Researcher: The target is a DUF305 domain-containing protein from Comamonadaceae, possibly just one domain of it. The site is a mostly helical surface, and the binder is a three-helix minibinder.

Target sequence: MSTPTCTASNAAYAQANAKMHQDMAVPLTGDADVDFLAGMIPHHQGAVDMAEVVLKYGKDPKVKKLAQDIVAAQKKEIAIMQAWLAEKKASK

Starting binder: SEARREMRRMVARYVKGYEGYSEALLEAIKDEDRFMARALKEAAGGKDDPDLEFLIAMWEDYAELKQRLLERKRRERAQ

A model of the two together, with the target as the first chain:
Amino acid sequence: MSTPTCTASNAAYAQANAKMHQDMAVPLTGDADVDFLAGMIPHHQGAVDMAEVVLKYGKDPKVKKLAQDIVAAQKKEIAIMQAWLAEKKASK
Amino acid sequence: SEARREMRRMVARYVKGYEGYSEALLEAIKDEDRFMARALKEAAGGKDDPDLEFLIAMWEDYAELKQRLLERKRRERAQ
């Protein structure tokens, strides 16, 4: 998804956005814990993907440092949530 | 701004996938969207960067979409 006025970074943000929303729009199971984790994981991955676009195209060192910190922190949270989701599925 | 409007149109087709989310989940992801926008604004320090402004606007639009859905769900429960 791009527009005629988008820069390369704006096109990359739009692509990451489209993927994030697509991944979040999966069928719900009806288990509130599982559904919370299943929605939060792709939301976090979208934030990581967009921060990586900042790292590729960004010029401001302060903003790039924030992007690096976001990638590191959000990846840790994804790993935790993936482990919790696996525990929930195994207990069934 | 034209790019922002185009983005909103594209995102709207995914709104149906969020309609089944609990209010707690919607609120949590909305709050994260707002945090991302605020953090980026603070790091930029008020500098005008059109690419960064596009990203900030995307996070703000995500939050507003979820806020509108939350408000609709709350109205429906109040009936």
């Amino acid at each position: 998804m791009s527009t005629p006025t988008c820069t390369a970074s704006n096109a990359a943000y739009a692509q990451a956005n489209a993927k994030m929303h697509q991944d979040m729009a999966v069928p719900l199971t009806g288990d509130a814990d599982v559904d919370f984790l299943a929605g939060m994981i792709p939301h976090h991955q979208g934030a990581v993907d967009m921060a990586e676009v900042v790292l590729k195209y960004g010029k401001d060192p302060k903003v790039k440092k924030l992007a690096q910190d976001i990638v590191a922190a959000q990846k840790k949270e994804i790993a935790i949530m993936q482990a919790w989701l696996a525990e929930k599925k195994a207990s069934k | 701004s034209e790019a922002r409007r185009e983005m909103r149109r594209m995102v709207a087709r995914y709104v149906k996938g969020y309609e089944g989310y609990s209010e707690a989940l919607l609120e949590a992801i909305k709050d994260e969207d707002r945090f991302m926008a605020r953090a980026l604004k603070e790091a930029a320090g008020g500098k005008d960067d059109p690419d960064l402004e596009f990203l900030i606007a995307m996070w703000e639009d995500y939050a507003e979409l979820k806020q509108r859905l939350l408000e609709r769900k709350r109205r429906e429960r109040a009936q």

How are its mutants judged?

Modeller: Each is compared with the best design so far. All structures and outcomes come from computer prediction, and none is measured in an experiment.

Researcher: What does changing the binder's Ala39 to Val do?

Modeller: The mutant comes out behind in the prediction. Ala39, in the second helix, only grazes target Leu66, and with valine the complex has no reliable pose. A branched side chain may fit poorly there, so alanine stays.

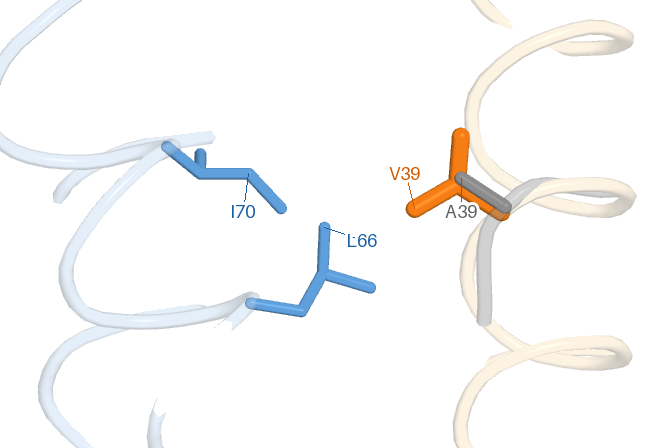
Ala39 to Val, laid onto the earlier design's pose near target Leu66 and Ile70, with the old side chain gray, the new one orange and target residues blue. Throughout, dashed lines are the polar contacts of just the one model drawn; some don't hold up in repeat predictions, and the text doesn't count them.

Researcher: What about Glu32 to Lys, Leu52 to Phe and Trp59 to Val together?

Modeller: That is a poorer predicted binder, with an uncertain placement. Glu32 lies against target His43 and near the like-charged Glu77, so lysine looks reasonable. But Leu52 rests on target Val63, and Trp59 covers target Ala47 and Met50, a job valine may be too small for. No single edit can be blamed.

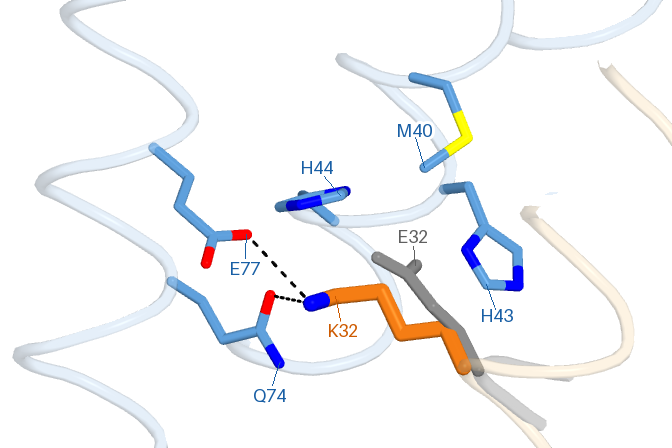
Glu32 to Lys, with target Met40, His43, His44, Gln74 and Glu77.

Researcher: And Ile29 to Met with Tyr62 to Asp?

Modeller: This pair comes out far ahead in the prediction and is carried forward. Met29 keeps isoleucine's contacts with target Met24 and His43 but loses Met40. In the third helix, Tyr62 hydrogen-bonds to target Asn17 and leans on His21, whereas Asp62 hydrogen-bonds to both. Binder Trp59 also reaches target Met20. A short carboxylate may suit this polar spot better than a bulky ring, though the edits are not separated here.

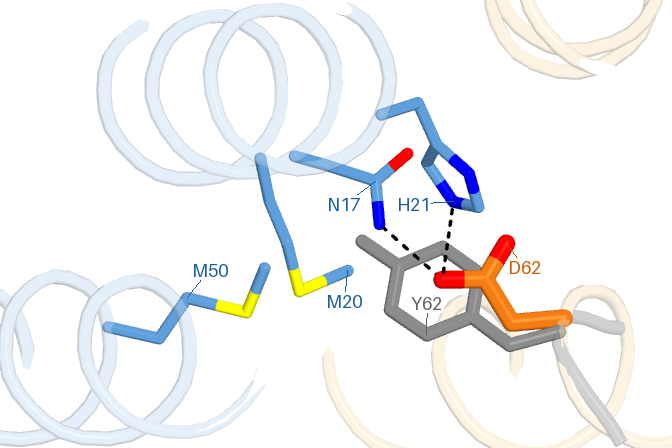
Tyr62 to Asp, with target Asn17, Met20, His21 and Met50.

Researcher: How does Tyr18 to Lys fare?

Modeller: It is predicted to destabilize the complex greatly. Tyr18, in the first helix, packs against target His21 and Met24 and hydrogen-bonds to that histidine. Lysine retains only Met24. A flexible, charged chain probably cannot replace the ring's broad surface.

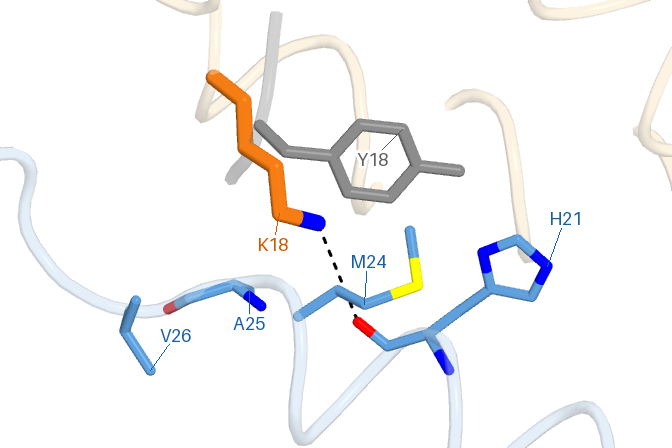
Tyr18 to Lys, with target His21, Met24, Ala25 and Val26.

Researcher: Suppose we combine Tyr18 to Leu, Gly20 to Trp and Leu55 to Lys?

Modeller: The mutant falls far behind in the prediction. Leu18 loses target His21 and hardly reaches Met24. Trp20 settles on target Leu28, which glycine only brushes. Lys55 keeps target Tyr13, trades Met50 for Val54, and hydrogen-bonds to Ser9 and Asn10. Those gains apparently cannot offset the lost packing, but any of the edits could contribute.

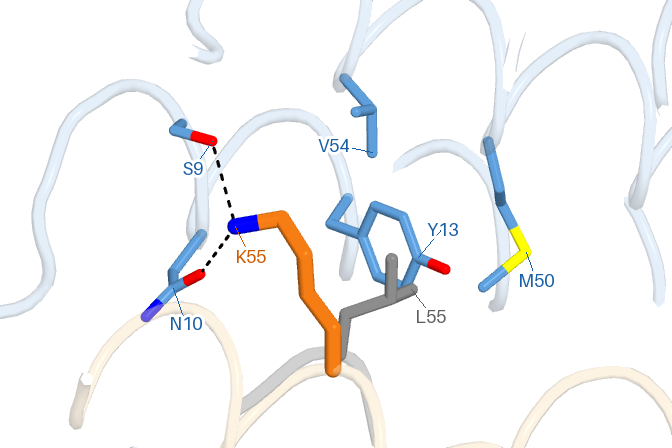
Leu55 to Lys, with target Ser9, Asn10, Tyr13, Met50 and Val54.

Researcher: What happens with Gly17 to Val, Leu52 to Val and Phe54 to Leu?

Modeller: They give a better predicted binder, and all are kept. Val17 packs on target Ala25, where glycine offers almost nothing. Val52 holds leucine's contact with target Val63, while Leu54 keeps target Asn10 but gives up Tyr13. Along the first helix, binder Ala3 now meets target Asn10, and binder Met10 meets target Ala18 and His21. That helix may be seating more closely, although the credit belongs to the set.

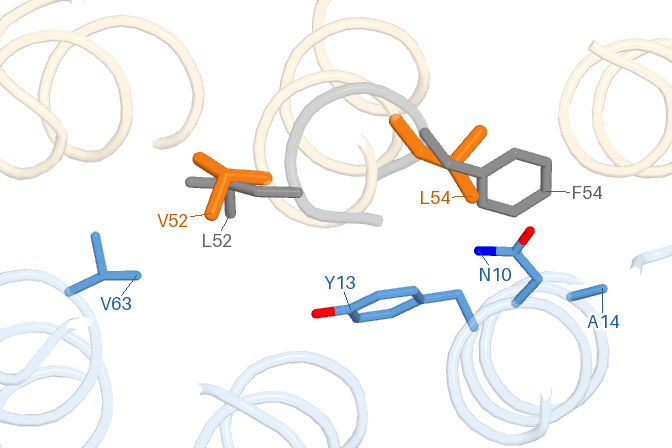
Phe54 to Leu and Leu52 to Val, with target Asn10, Tyr13, Ala14 and Val63.

Researcher: What if we take Val17 to Gly and Trp59 to Tyr?

Modeller: The prediction puts that far behind, with no dependable pose. Glycine removes the side chain touching target Ala25. Tyrosine is smaller and more polar than Trp59, which spans target Met20, Ala47 and Met50. Both edits plausibly cost nonpolar packing, in unknown shares.

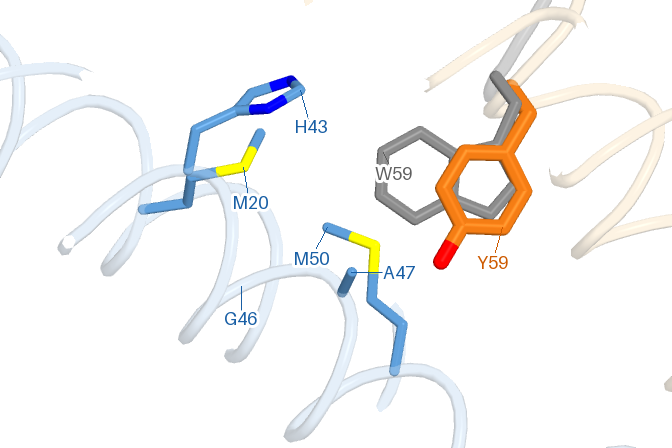
Trp59 to Tyr, with target Met20, His43, Gly46, Ala47 and Met50.

Researcher: And Met29 to Ile by itself?

Modeller: Restoring isoleucine is predicted to stabilize the complex, making this the best design so far. Both side chains contact target Met24 and His43, and isoleucine drops Gly39. Elsewhere, binder Leu54 gains target Tyr13 and binder Met58 gains target Asn17. The stiffer side chain may position the helices better. This also suggests that Asp62 drives the earlier paired improvement, although the surrounding sequence now differs.

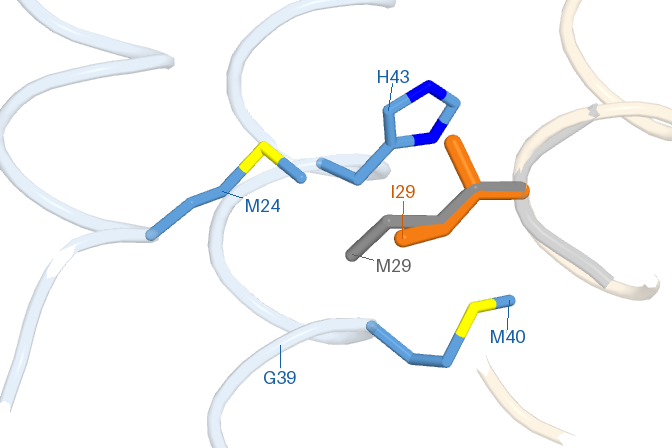
Met29 to Ile, with target Met24, Gly39, Met40 and His43.

Researcher: How about Met10 to Ala, Glu32 to Gln and Ala43 to Val?

Modeller: The mutant comes out about level in the prediction and is not adopted. Ala10 keeps target Ala18 but loses His21. Gln32 stays on target His43, moves its hydrogen bond from Gln74 to His44, and removes the like-charge pairing with Glu77. Val43 adds target Lys62 to its contacts with Val63 and Leu66. Gains and losses may cancel, or each may matter little.

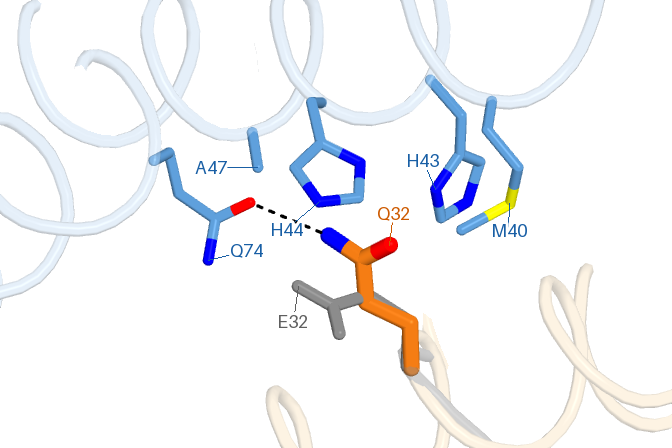
Glu32 to Gln, with target Met40, His43, His44, Ala47 and Gln74.

Researcher: What does Gly20 to Leu do?

Modeller: It makes a much poorer predicted binder, and the model cannot place it with confidence. Gly20 ends the first helix and has only glancing contact with target Leu28. The turn there may need glycine's backbone freedom, which would also fit the result with tryptophan. The contacts alone don't explain it.

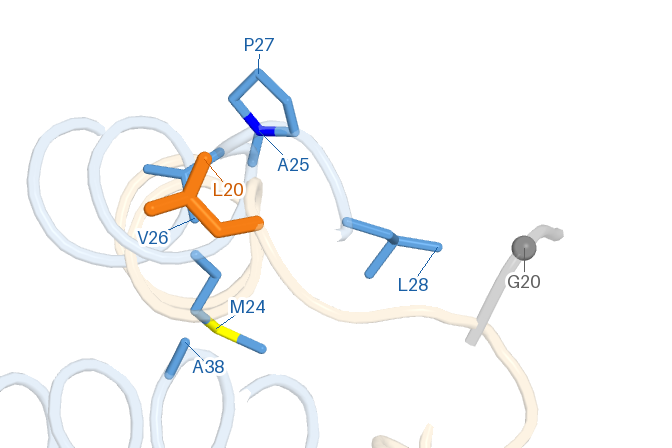
Gly20 to Leu, laid onto the earlier design's pose, with target Met24, Ala25, Val26, Pro27, Leu28 and Ala38.

Researcher: And Met7 to Ala with Tyr21 to Pro?

Modeller: Together they are predicted to destabilize the complex severely, leaving its pose unclear. Met7 lies across target Tyr13, Ala14 and Asn17. Tyr21, in the loop after the first helix, rests on target Leu28 and hydrogen-bonds to the backbone of Met24. Alanine cannot reach as far, and proline lacks the hydroxyl and constrains the loop, so either could be responsible.

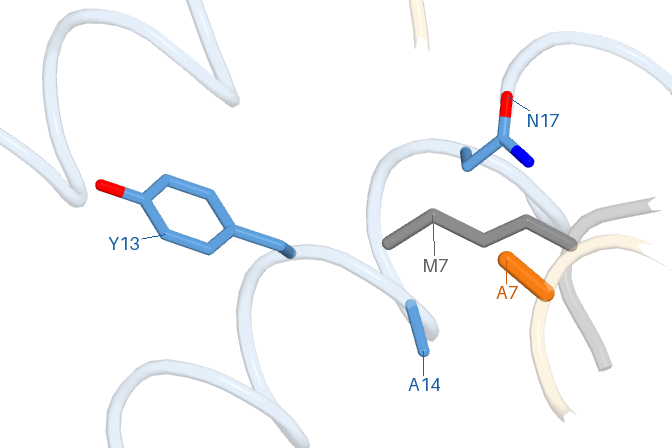
Met7 to Ala, with target Tyr13, Ala14 and Asn17.

Researcher: What about Glu2 to Asp, Glu6 to Ile and Lys47 to Phe?

Modeller: That mutant comes out behind in the prediction. Both glutamates are peripheral, Glu2 skimming target Thr3 and Thr5 and Glu6 skimming target Ala14. Asp2 makes no lasting contact, while Ile6 finds target Pro4. Phe47 still touches target Asp60 but cannot form lysine's salt bridge. That loss is a plausible cause, though binder Met7, Met10 and Leu54 also shed contacts.

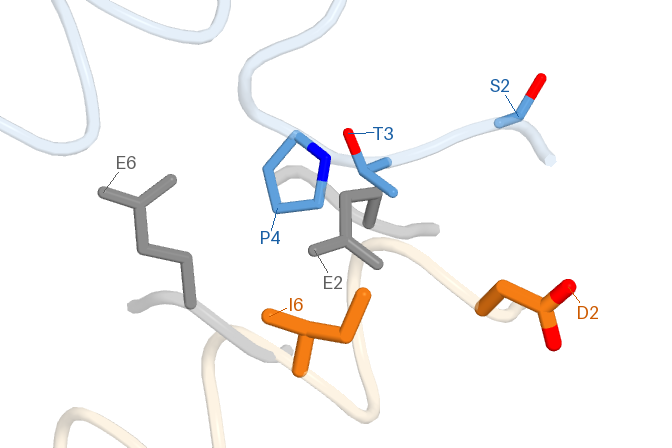
Glu2 to Asp and Glu6 to Ile, with the old binder laid onto the new pose near target Ser2, Thr3 and Pro4.

Researcher: How does Lys66 to Ala compare?

Modeller: It is a poorer predicted binder. Lys66, in the third helix, just reaches target His21, and alanine has no persistent contact. Binder Val17 and Tyr21 gain target Met24, while binder Ala3 leaves target Asn10 and binder Met7 leaves target Tyr13. The effect may be an indirect shift of the first helix.

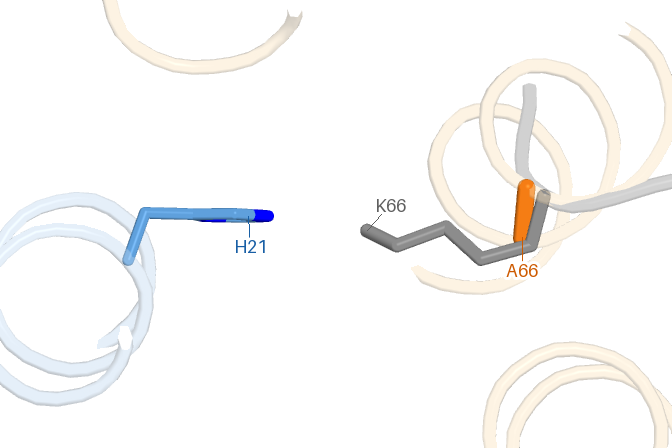
Lys66 to Ala, with target His21.

Researcher: And Tyr18 to Phe with Glu32 to Ser?

Modeller: Predicted binding is essentially unchanged, so the best design so far stands. Phe18 loses the hydrogen bond to target His21, yet still packs on His21 and Met24 and adds Ala25. Ser32 scarcely touches target His43, giving up both the bond to Gln74 and the repulsion from Glu77. Set beside lysine and leucine, this suggests that the ring matters more than the hydroxyl at position 18.

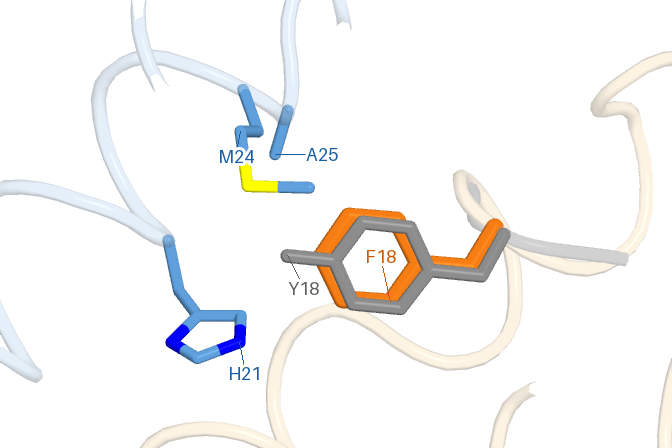
Tyr18 to Phe, with target His21, Met24 and Ala25.

Researcher: What comes of Ala24 to Gln with Lys66 to Gly?

Modeller: The pair trails in the prediction. Gln24, in the second helix, only brushes target Phe36, as alanine does. Gly66 loses the faint contact with target His21, and the first helix's contacts shift much as with Ala66. That resemblance points to the missing lysine, without clearing glutamine.

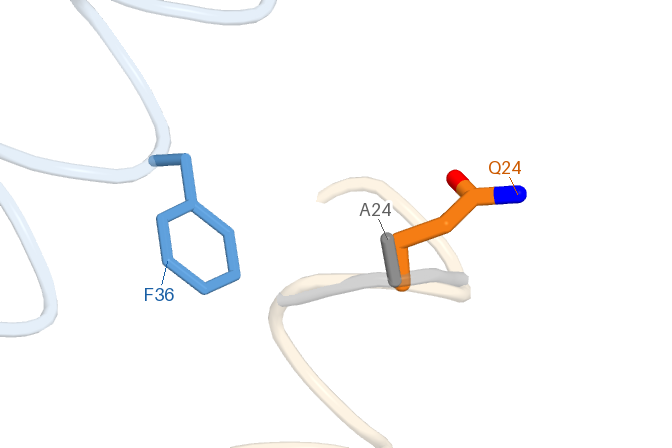
Ala24 to Gln, with target Phe36.

Researcher: What about Val17 to Ile, Ala44 to Arg and Asp62 to Lys?

Modeller: The mutant lands far behind in the prediction and has no trustworthy pose. Isoleucine adds bulk against target Ala25, and arginine needs much more room than Ala44, which lightly touches target Asp60 and Val63. By this stage Asp62 only grazes target His21 and His43, but lysine reverses its charge and lengthens it. Crowding or charge could be the cause.

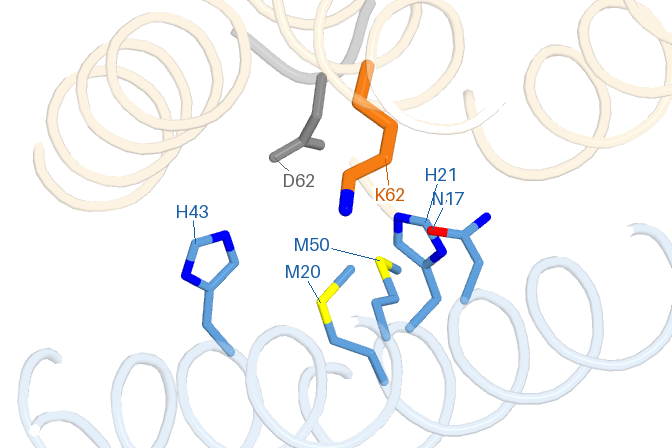
Asp62 to Lys, with target Asn17, Met20, His21, His43 and Met50.

Researcher: Which design is best overall?

Modeller: The one carrying Gly17 to Val, Leu52 to Val, Phe54 to Leu and Tyr62 to Asp, with Ile29 restored. It is a far better predicted binder than the start, and its interface is modelled with confidence.

Final binder: SEARREMRRMVARYVKVYEGYSEALLEAIKDEDRFMARALKEAAGGKDDPDVELLIAMWEDDAELKQRLLERKRRERAQ

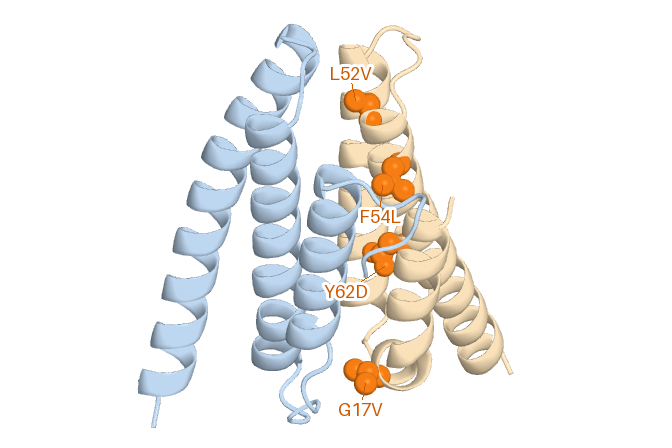
The whole final complex, with the target pale blue, the binder pale orange and side chains that differ from the start as orange spheres.

Researcher: So what does this target want from a binder?

Modeller: The predictions favor nonpolar packing edged with polar contacts. Most clearly, they favor an aromatic ring at binder position 18, against target His21 and Met24, and isoleucine over methionine at 29, against target Met24 and His43. With evidence from combined edits, they also favor Trp59 over target Met20, Ala47 and Met50, Leu55 against target Tyr13 and Met50, and Met7, Val17 and Tyr21 along the target's stretch from Tyr13 to Leu28.

Modest nonpolar side chains appear to suit binder positions 52 and 54. Among charged residues, the predictions favor binder Asp62, Lys66, and Lys47 opposite target Asp60. Position 32 seems tolerant of neutral polar residues. Avoid enlarging binder Gly20 or Ala39, removing the ring at 18, or trimming Lys66, and be wary of trading buried packing for extra hydrogen bonds.